Fitting a two-helix minibinder to a Caulobacter MerR-type protein

One leucine on the target, an HTH merR-type domain-containing protein from an unclassified Caulobacter, sits amid a cluster of oily binder side chains. That binder has 64 residues, arranged as two helices joined by a loop. Every structure and outcome here comes from computation, and no affinity has been measured.

The target sequence: MIPSIAPSRPIRLRSSVLVPINVLAARLGLSHRALRHYEALGLVHSERDFGNTRHYDSQAVATLEVIAFLRRADIAIPVIRSIIALRHDRPRYLQAIREALIDAAEHKERDLAALREALVDLESASAAFQPQEEAGNDPSQRLCGTDDQVGPSDVRPS

The starting binder: SRDEVRRLFREILDLFDGYIESMEEDGDDDDDEEFRIFMKVFADKMDEYLEAMKELREALKKSS

Backbone model:
């Protein structure tokens, strides 16, 4: 916290303009449904006016930017929720993001190793003198289980 | 490639470690503009990593 020591420093870009939901969704590559879902979970707040149009301030935009890339990395919503809860403690917030990314990367490496193993099994079965009708012919079956682990329970309304 | 994916991820972690260290040294870690710039750089690198991972997965499928 720097109270009055740096008064000449620009406070914040003076860009506290509210961003309407249409613009923000396009900017972040998120659907309106996803934005509403995150709000319902308490991860962000929007400001509504009399026209029932959602707008987001700069802090909400920054939070949603974090949520968006964590989701692109396949990090589960409950984990994202615990991370966002730390956003006012910047060092802990960044460390939590870092740790979640490490965990997600390890999970993706494990998924790739399983895929590689399944493809090797299929090649061995195909190259063997015995044709297999179905047993090892579907590598996607080995990968479905890992996707289910990433499927967060937060997406109930499927 | 697997090496490229791992290199990109290491770069992401280095970005975090460097930013966290600079926050501790400056004692001015509440500068939202510096944080926004860091997050933008990080998001761009993250997109690059995810694309490389996607390409690696596709290459594994085609090599069979």
């Amino acid at each position: 916290m720097i109270p009055s020591i740096a008064p000449s420093r620009p406070i914040r870009l003076r860009s506290s303009v509210l961003v309407p939901i249409n613009v923000l969704a396009a900017r972040l590559g998120l659907s309106h449904r996803a934005l509403r879902h995150y709000e319902a979970l308490g991860l962000v707040h929007s400001e509504r006016d009399f026209g029932n149009t959602r707008h987001y301030d700069s802090q909400a935009v920054a939070t949603l930017e974090v949520i968006a890339f964590l989701r692109r990395a396949d990090i589960a919503i409950p984990v994202i929720r615990s991370i966002i809860a730390l956003r006012h403690d910047r060092p802990r917030y960044l460390q939590a993001i870092r740790e979640a990314l490490i965990d997600a990367a390890e999970h993706k490496e494990r998924d790739l190793a399983a895929l590689r193993e399944a493809l090797v099994d299929l090649e061995s079965a195909s190259a063997a003198f015995q044709p297999q009708e179905e047993a090892g012919n579907d590598p996607s079956q080995r990968l479905c289980g890992t996707d289910d682990q990433v499927g967060p329970s937060d997406v109930r309304p499927s | 490639s697997r090496d490229e994916v791992r290199r990109l991820f290491r770069e992401i972690l280095d970005l975090f470690d460097g930013y966290i260290e600079s926050m501790e040294e400056d004692g001015d870690d509440d500068d939202d503009e510096e944080f926004r710039i860091f997050m933008k750089v990080f998001a761009d690198k993250m997109d690059e990593y995810l694309e490389a991972m996607k390409e690696l997965r596709e290459a594994l499928k085609k090599s069979s």

The leucine is the target's Leu94, part of a hydrophobic surface that includes Phe69 and Leu101 and is bordered by arginines. Below, the residues being changed are the binder's, and those they touch are the target's. Each candidate is built on and compared with the current lead, initially the starting binder.

What is the predicted verdict on D30N/F38L? Asp30, in the loop, has no steady contact, while Phe38 on helix 2 rests on Leu94. Result: strongly unfavourable, with no reliable binding pose. A smaller side chain may leave a gap around Leu94, but either change could be responsible.

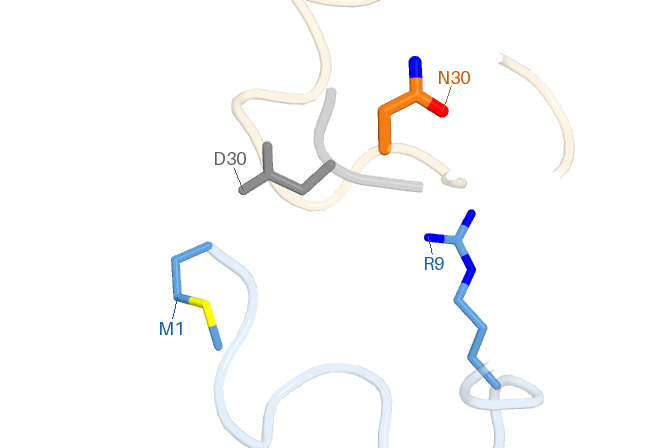
D30N overlaid on the earlier pose near target Met1 and Arg9, with the old side chain gray, the new one orange and target residues blue. Dashes in these pictures mark polar contacts in a single prediction; only those that persist from model to model count as bonds in the text.

Does R6H improve modelled recognition of the target? Arg6, on helix 1, forms a salt bridge with Glu109. Result: no, it is about the same. Histidine hydrogen-bonds to that glutamate instead, so a polar partner seems to be enough.

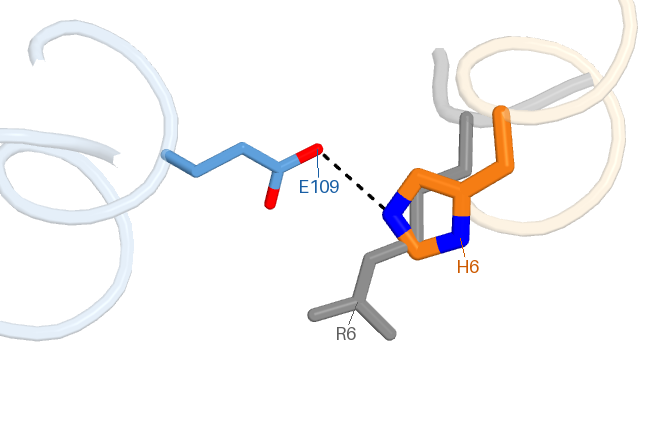
R6H beside target Glu109.

In short, what is the expected effect of S64N on binding? Ser64, the binder's last residue, lies against Leu119. Result: essentially none. Asparagine keeps the contact, as might be expected of a similar polar residue at a free end.

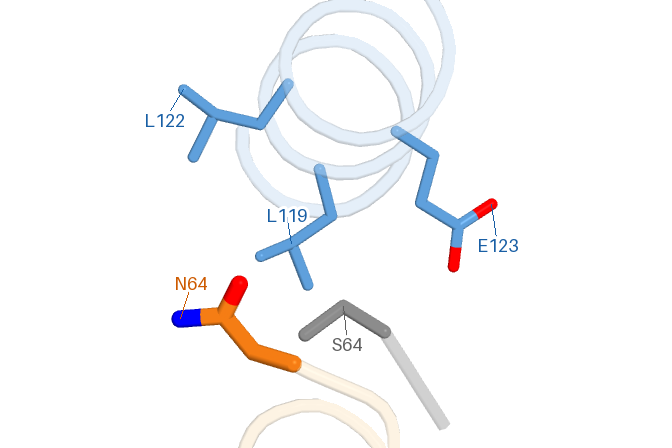
S64N with target Leu119, Leu122 and Glu123.

Is D28G likely to harm binding? Asp28 sits in the loop without a steady target contact. Result: no, it is predicted to help, and this becomes the current lead. Glycine makes no contact either, but the binder's Met46 now reaches Phe69. A more flexible, less crowded run of acidic residues may let the helices settle differently.

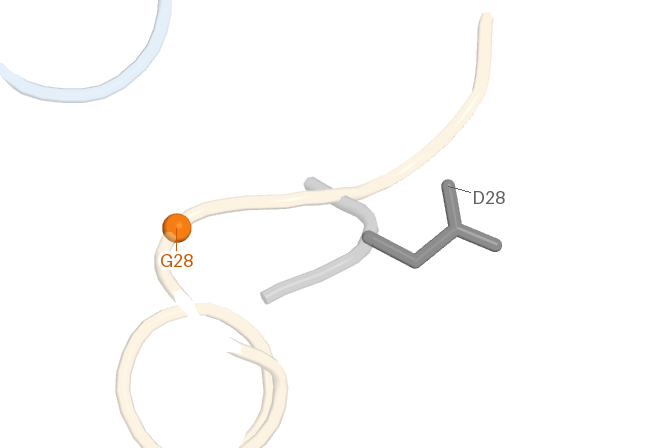
D28G, with no target residue close enough to draw.

Should we expect L13D/L50K to boost binding? Leu13 on helix 1 touches Ile102, and Leu50 on helix 2 lies against Arg72 and Lys108. Result: no, expect a steep decline, with no dependable pose. Aspartate beside an oily residue and lysine between positive ones are both plausible causes.

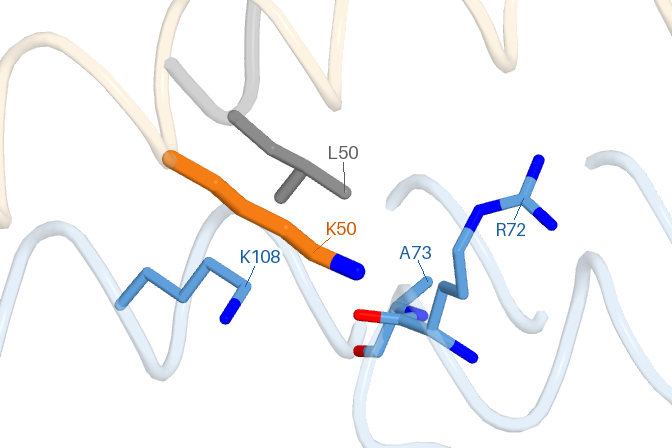
L50K overlaid on the earlier pose, with target Arg72, Ala73 and Lys108.

Is D30M estimated to strengthen, weaken or preserve binding? In the current lead, loop residue Asp30 leans on Arg90 and forms a salt bridge with it. Result: it weakens binding, by this estimate. Only a backbone hydrogen bond to Arg90 remains, suggesting that the negative charge is useful.

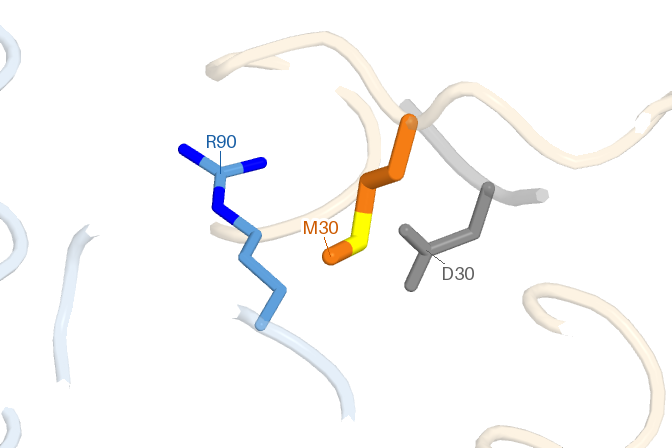
D30M beside target Arg90.

How does the prediction judge R2S/S64N? Arg2, at the start of helix 1, is near the like-charged Arg116, and Ser64 touches Leu119. Result: neutral. Ser2 only grazes Arg116, and Asn64 stays on Leu119. Any repulsion between the arginines apparently costs little.

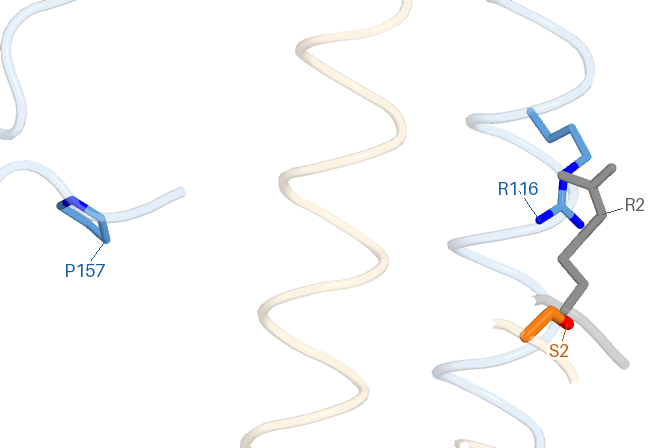
R2S with target Arg116 and Pro157.

Does L13Y/L56W give better predicted recognition? Leu13 meets Ile102, while Leu56 on helix 2 meets Leu112. Result: no, it is far worse, and no convincing pose emerges. Large rings may not fit where leucines do, though the pair doesn't reveal which is the problem.

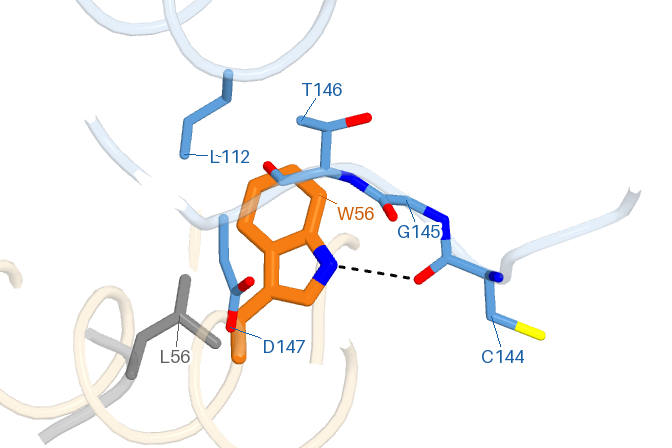
L56W with target Leu112, Cys144, Gly145, Thr146 and Asp147.

What is F16Q/L50E expected to do to binding? Phe16 on helix 1 covers Leu94, Ile97 and Arg98, and Leu50 touches Arg72 and Lys108. Result: it is expected to diminish binding greatly, leaving the pose uncertain. Glutamate might seem a match for those positive neighbours, but both changes remove hydrophobic surface, which probably outweighs any attraction.

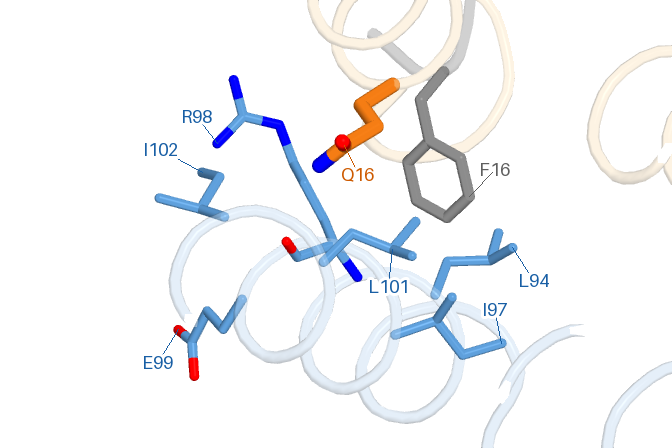
F16Q overlaid on the earlier pose, with target Leu94, Ile97, Arg98, Glu99, Leu101 and Ile102.

Is Y49A/L60I likely to be harmful? On helix 2, Tyr49 just brushes Ala105 and Lys108, while Leu60 sits against Leu115, Arg116 and Leu119. Result: yes, it is predicted to be very harmful, with no trustworthy pose. Losing tyrosine's bulk is the bigger chemical change, but its faint target contacts don't explain so large a drop.

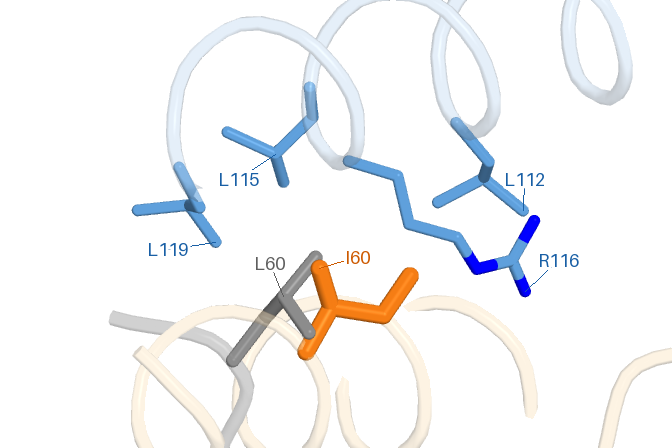
L60I with target Leu112, Leu115, Arg116 and Leu119.

Is a boost likely from D17L/D47G? Asp17 on helix 1 forms a salt bridge with Arg98, and Asp47 on helix 2 forms one with Arg72. Result: no, expect a sharp decline. The binder takes a different pose, in which neither new residue has a steady contact. The salt bridges may help position the helices, and glycine may also loosen helix 2.

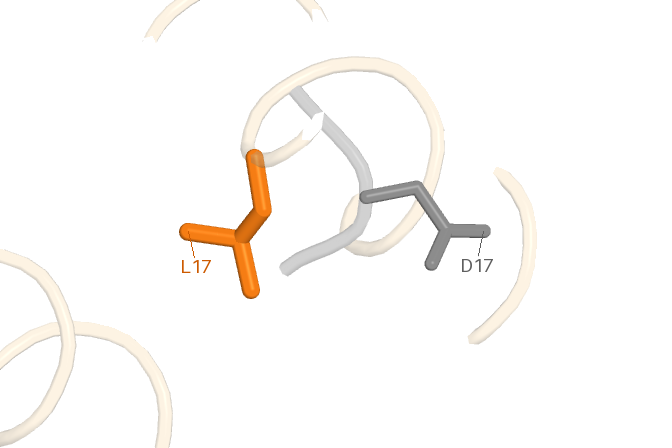
D17L with the old binder overlaid on the new pose and no target residue close enough to draw.

What is the best estimate of how M23E affects binding? Met23, late in helix 1, nestles against Arg90, Pro91 and Leu94. Result: binding is predicted to weaken. Glu23 forms a salt bridge with Arg90, but the binder's Asp30 loses its hold on that arginine and its Leu60 leaves Arg116. The change seems to swap one bridge for another while giving up hydrophobic packing.

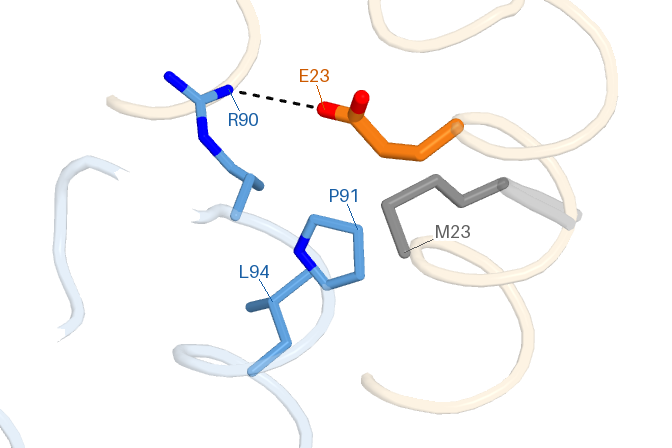
M23E with target Arg90, Pro91 and Leu94.

What verdict does the prediction give F16W/D17F? Phe16 lies over Leu94, Ile97 and Arg98, and neighbouring Asp17 pairs with Arg98. Result: strongly unfavourable, and the binder cannot be placed with confidence. Tryptophan may crowd the patch, while phenylalanine cannot form the salt bridge, so either could contribute.

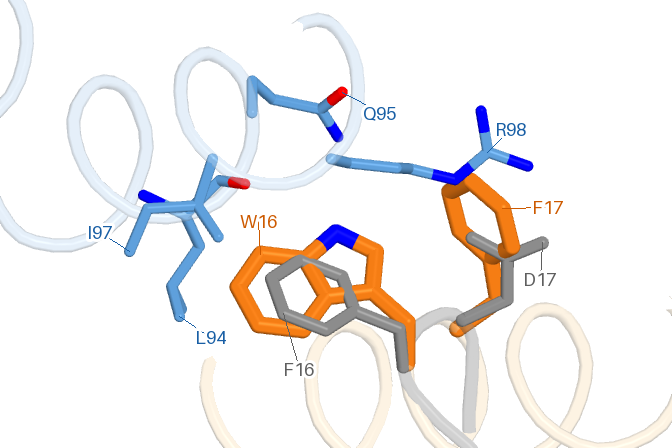
F16W/D17F overlaid on the earlier pose, with target Leu94, Gln95, Ile97 and Arg98.

Does L60I/K61L improve recognition in the model? Near the end of helix 2, Leu60 touches Leu115, Arg116 and Leu119, while Lys61 has no steady contact. Result: yes, it improves, and both changes enter the current lead. Ile60 keeps Leu115 and Arg116, and Leu61 also packs against Leu115, plausibly extending the oily interface. Since Ile60 is tolerated here, Y49A becomes the likelier cause of the earlier drop.

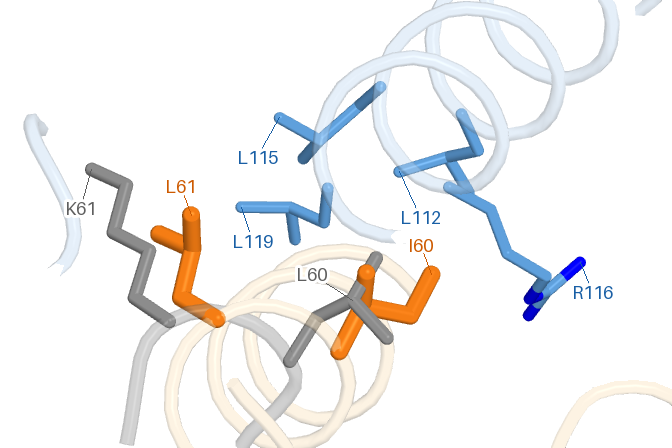
L60I/K61L with target Leu112, Leu115, Arg116 and Leu119.

Briefly, what effect should M46L/M53V have? On helix 2, Met46 touches Leu101, and Met53 touches Lys108 and Leu112. Result: they are expected to enhance binding greatly, and this is now the current lead. Leu46 contacts both Phe69 and Leu101, while Val53 keeps only Lys108. Shorter, less flexible side chains may seat the helix more snugly, though the credit belongs to the pair.

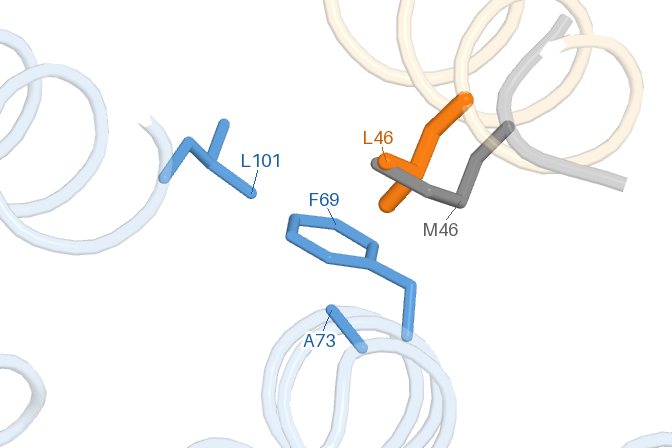
M46L with target Phe69, Ala73 and Leu101.

Is E25A/E51A likely to hurt binding? Neither Glu25 on helix 1 nor Glu51 on helix 2 has a steady target contact. Result: no, it is predicted to be neutral, so the glutamates stay. The alanines also remain clear of the target, which probably explains the indifference.

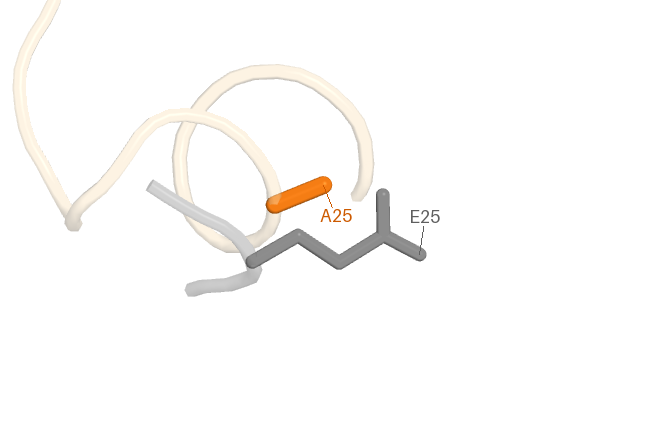
E25A, with no target residue close enough to draw.

Should we expect a boost from D3Q? Asp3, early in helix 1, makes no lasting contact. Result: no, expect about the same binding. Glutamine makes none either, so this charge appears dispensable.

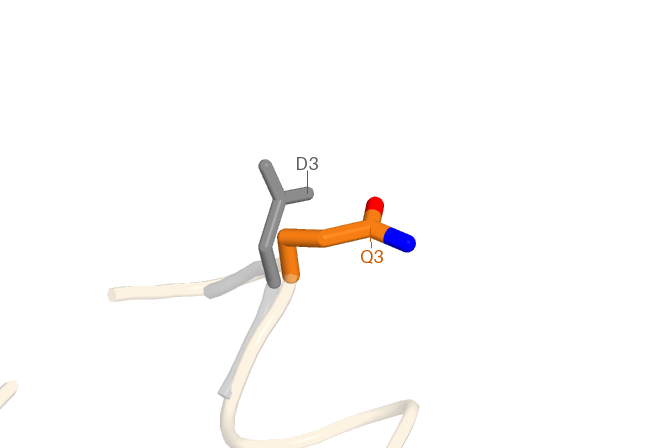
D3Q, with no target residue within drawing range.

Would F35I/L61I strengthen, weaken or preserve predicted binding? Phe35, early in helix 2, contacts Arg90, Tyr93 and Leu94, and Leu61 contacts Leu115. Result: it weakens binding, by this estimate. Ile61 holds its contact, but Ile35 keeps only Arg90. The binder's Phe42 and Leu46 leave Leu101, and its Asp30 packs less closely on Arg90. Its Arg36 gains a salt bridge with Glu65 while nearing the like-charged Arg27. The missing ring is the likelier cause, though it is not tested alone.

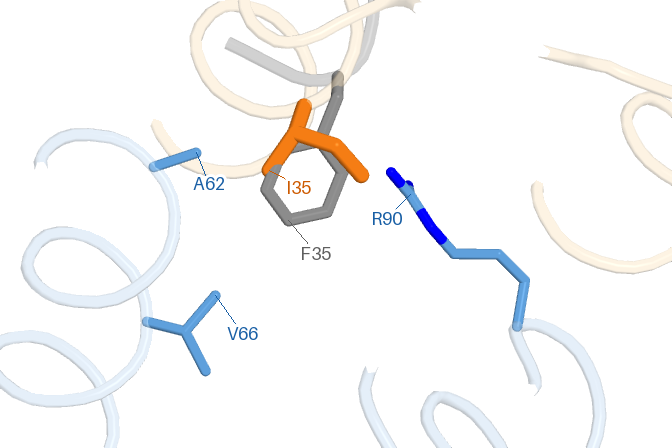
F35I with the old binder overlaid on the new pose, near target Ala62, Val66 and Arg90.

What is the computed verdict on F9L/L50M? Phe9 on helix 1 spans Leu101, Ile102 and Ala105, while Leu50 now rests on Arg72 and Ala73. Result: unfavourable, so the current lead stands. Leu9 reaches only Ala105, and Met50 shifts to Lys108. The binder's Phe35 gains Val66, and its Leu46 trades Leu101 for Ala73. Thinner coverage of Leu101 may explain the decline.

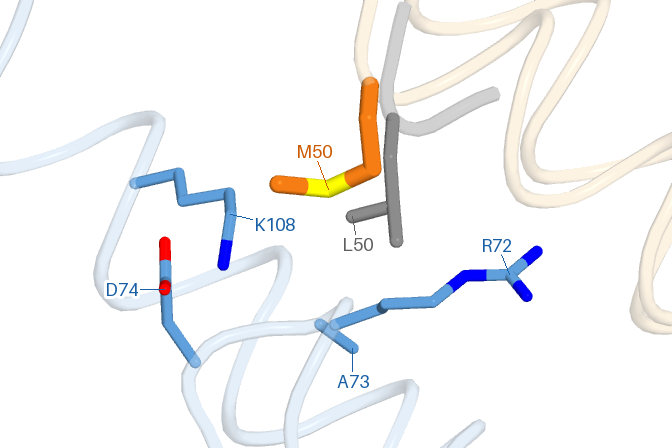
L50M with target Arg72, Ala73, Asp74 and Lys108.

The best design overall carries D28G/M46L/M53V/L60I/K61L. It has a confidently modelled interface and is predicted to bind far better than the starting binder.

The final sequence: SRDEVRRLFREILDLFDGYIESMEEDGGDDDDEEFRIFMKVFADKLDEYLEAVKELREAILKSS

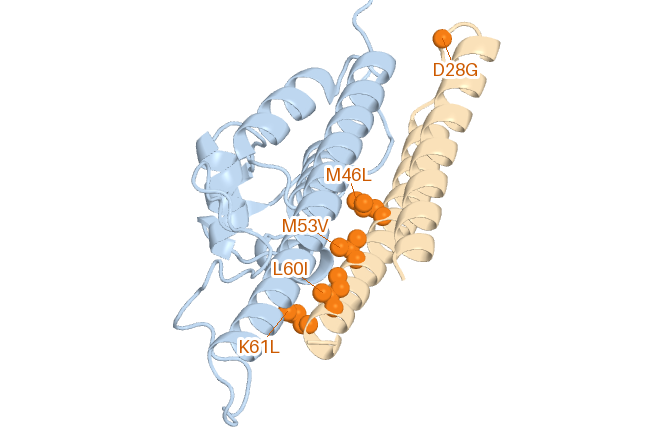
The final complex, with the target pale blue, the binder pale orange and the side chains that differ from the start as orange spheres.

For this target, the predictions favour a long hydrophobic face with closely fitted side chains. The binder's Phe9, Leu13, Phe16, Met23, Phe35 and Phe38 cover the target from Arg90 to Ala105. Further along helix 2, they favour compact aliphatic residues: Leu46 against Phe69 and Leu101, Leu50 by Arg72, Val53 by Lys108, and Leu56, Ile60 and Leu61 around Leu112 and Leu115. Much of this evidence comes from paired changes, so individual preferences are tentative.

Around that face, the predictions favour aspartates at binder positions 17, 30 and 47, opposite the target's Arg98, Arg90 and Arg72, along with glycine at 28 and the original Tyr49. The chain ends and the non-contacting acids at 3, 25 and 51 tolerate the changes tried. They argue against putting charges into the oily face, shrinking its phenylalanines, forcing in larger rings or removing the aspartates that meet the target's arginines.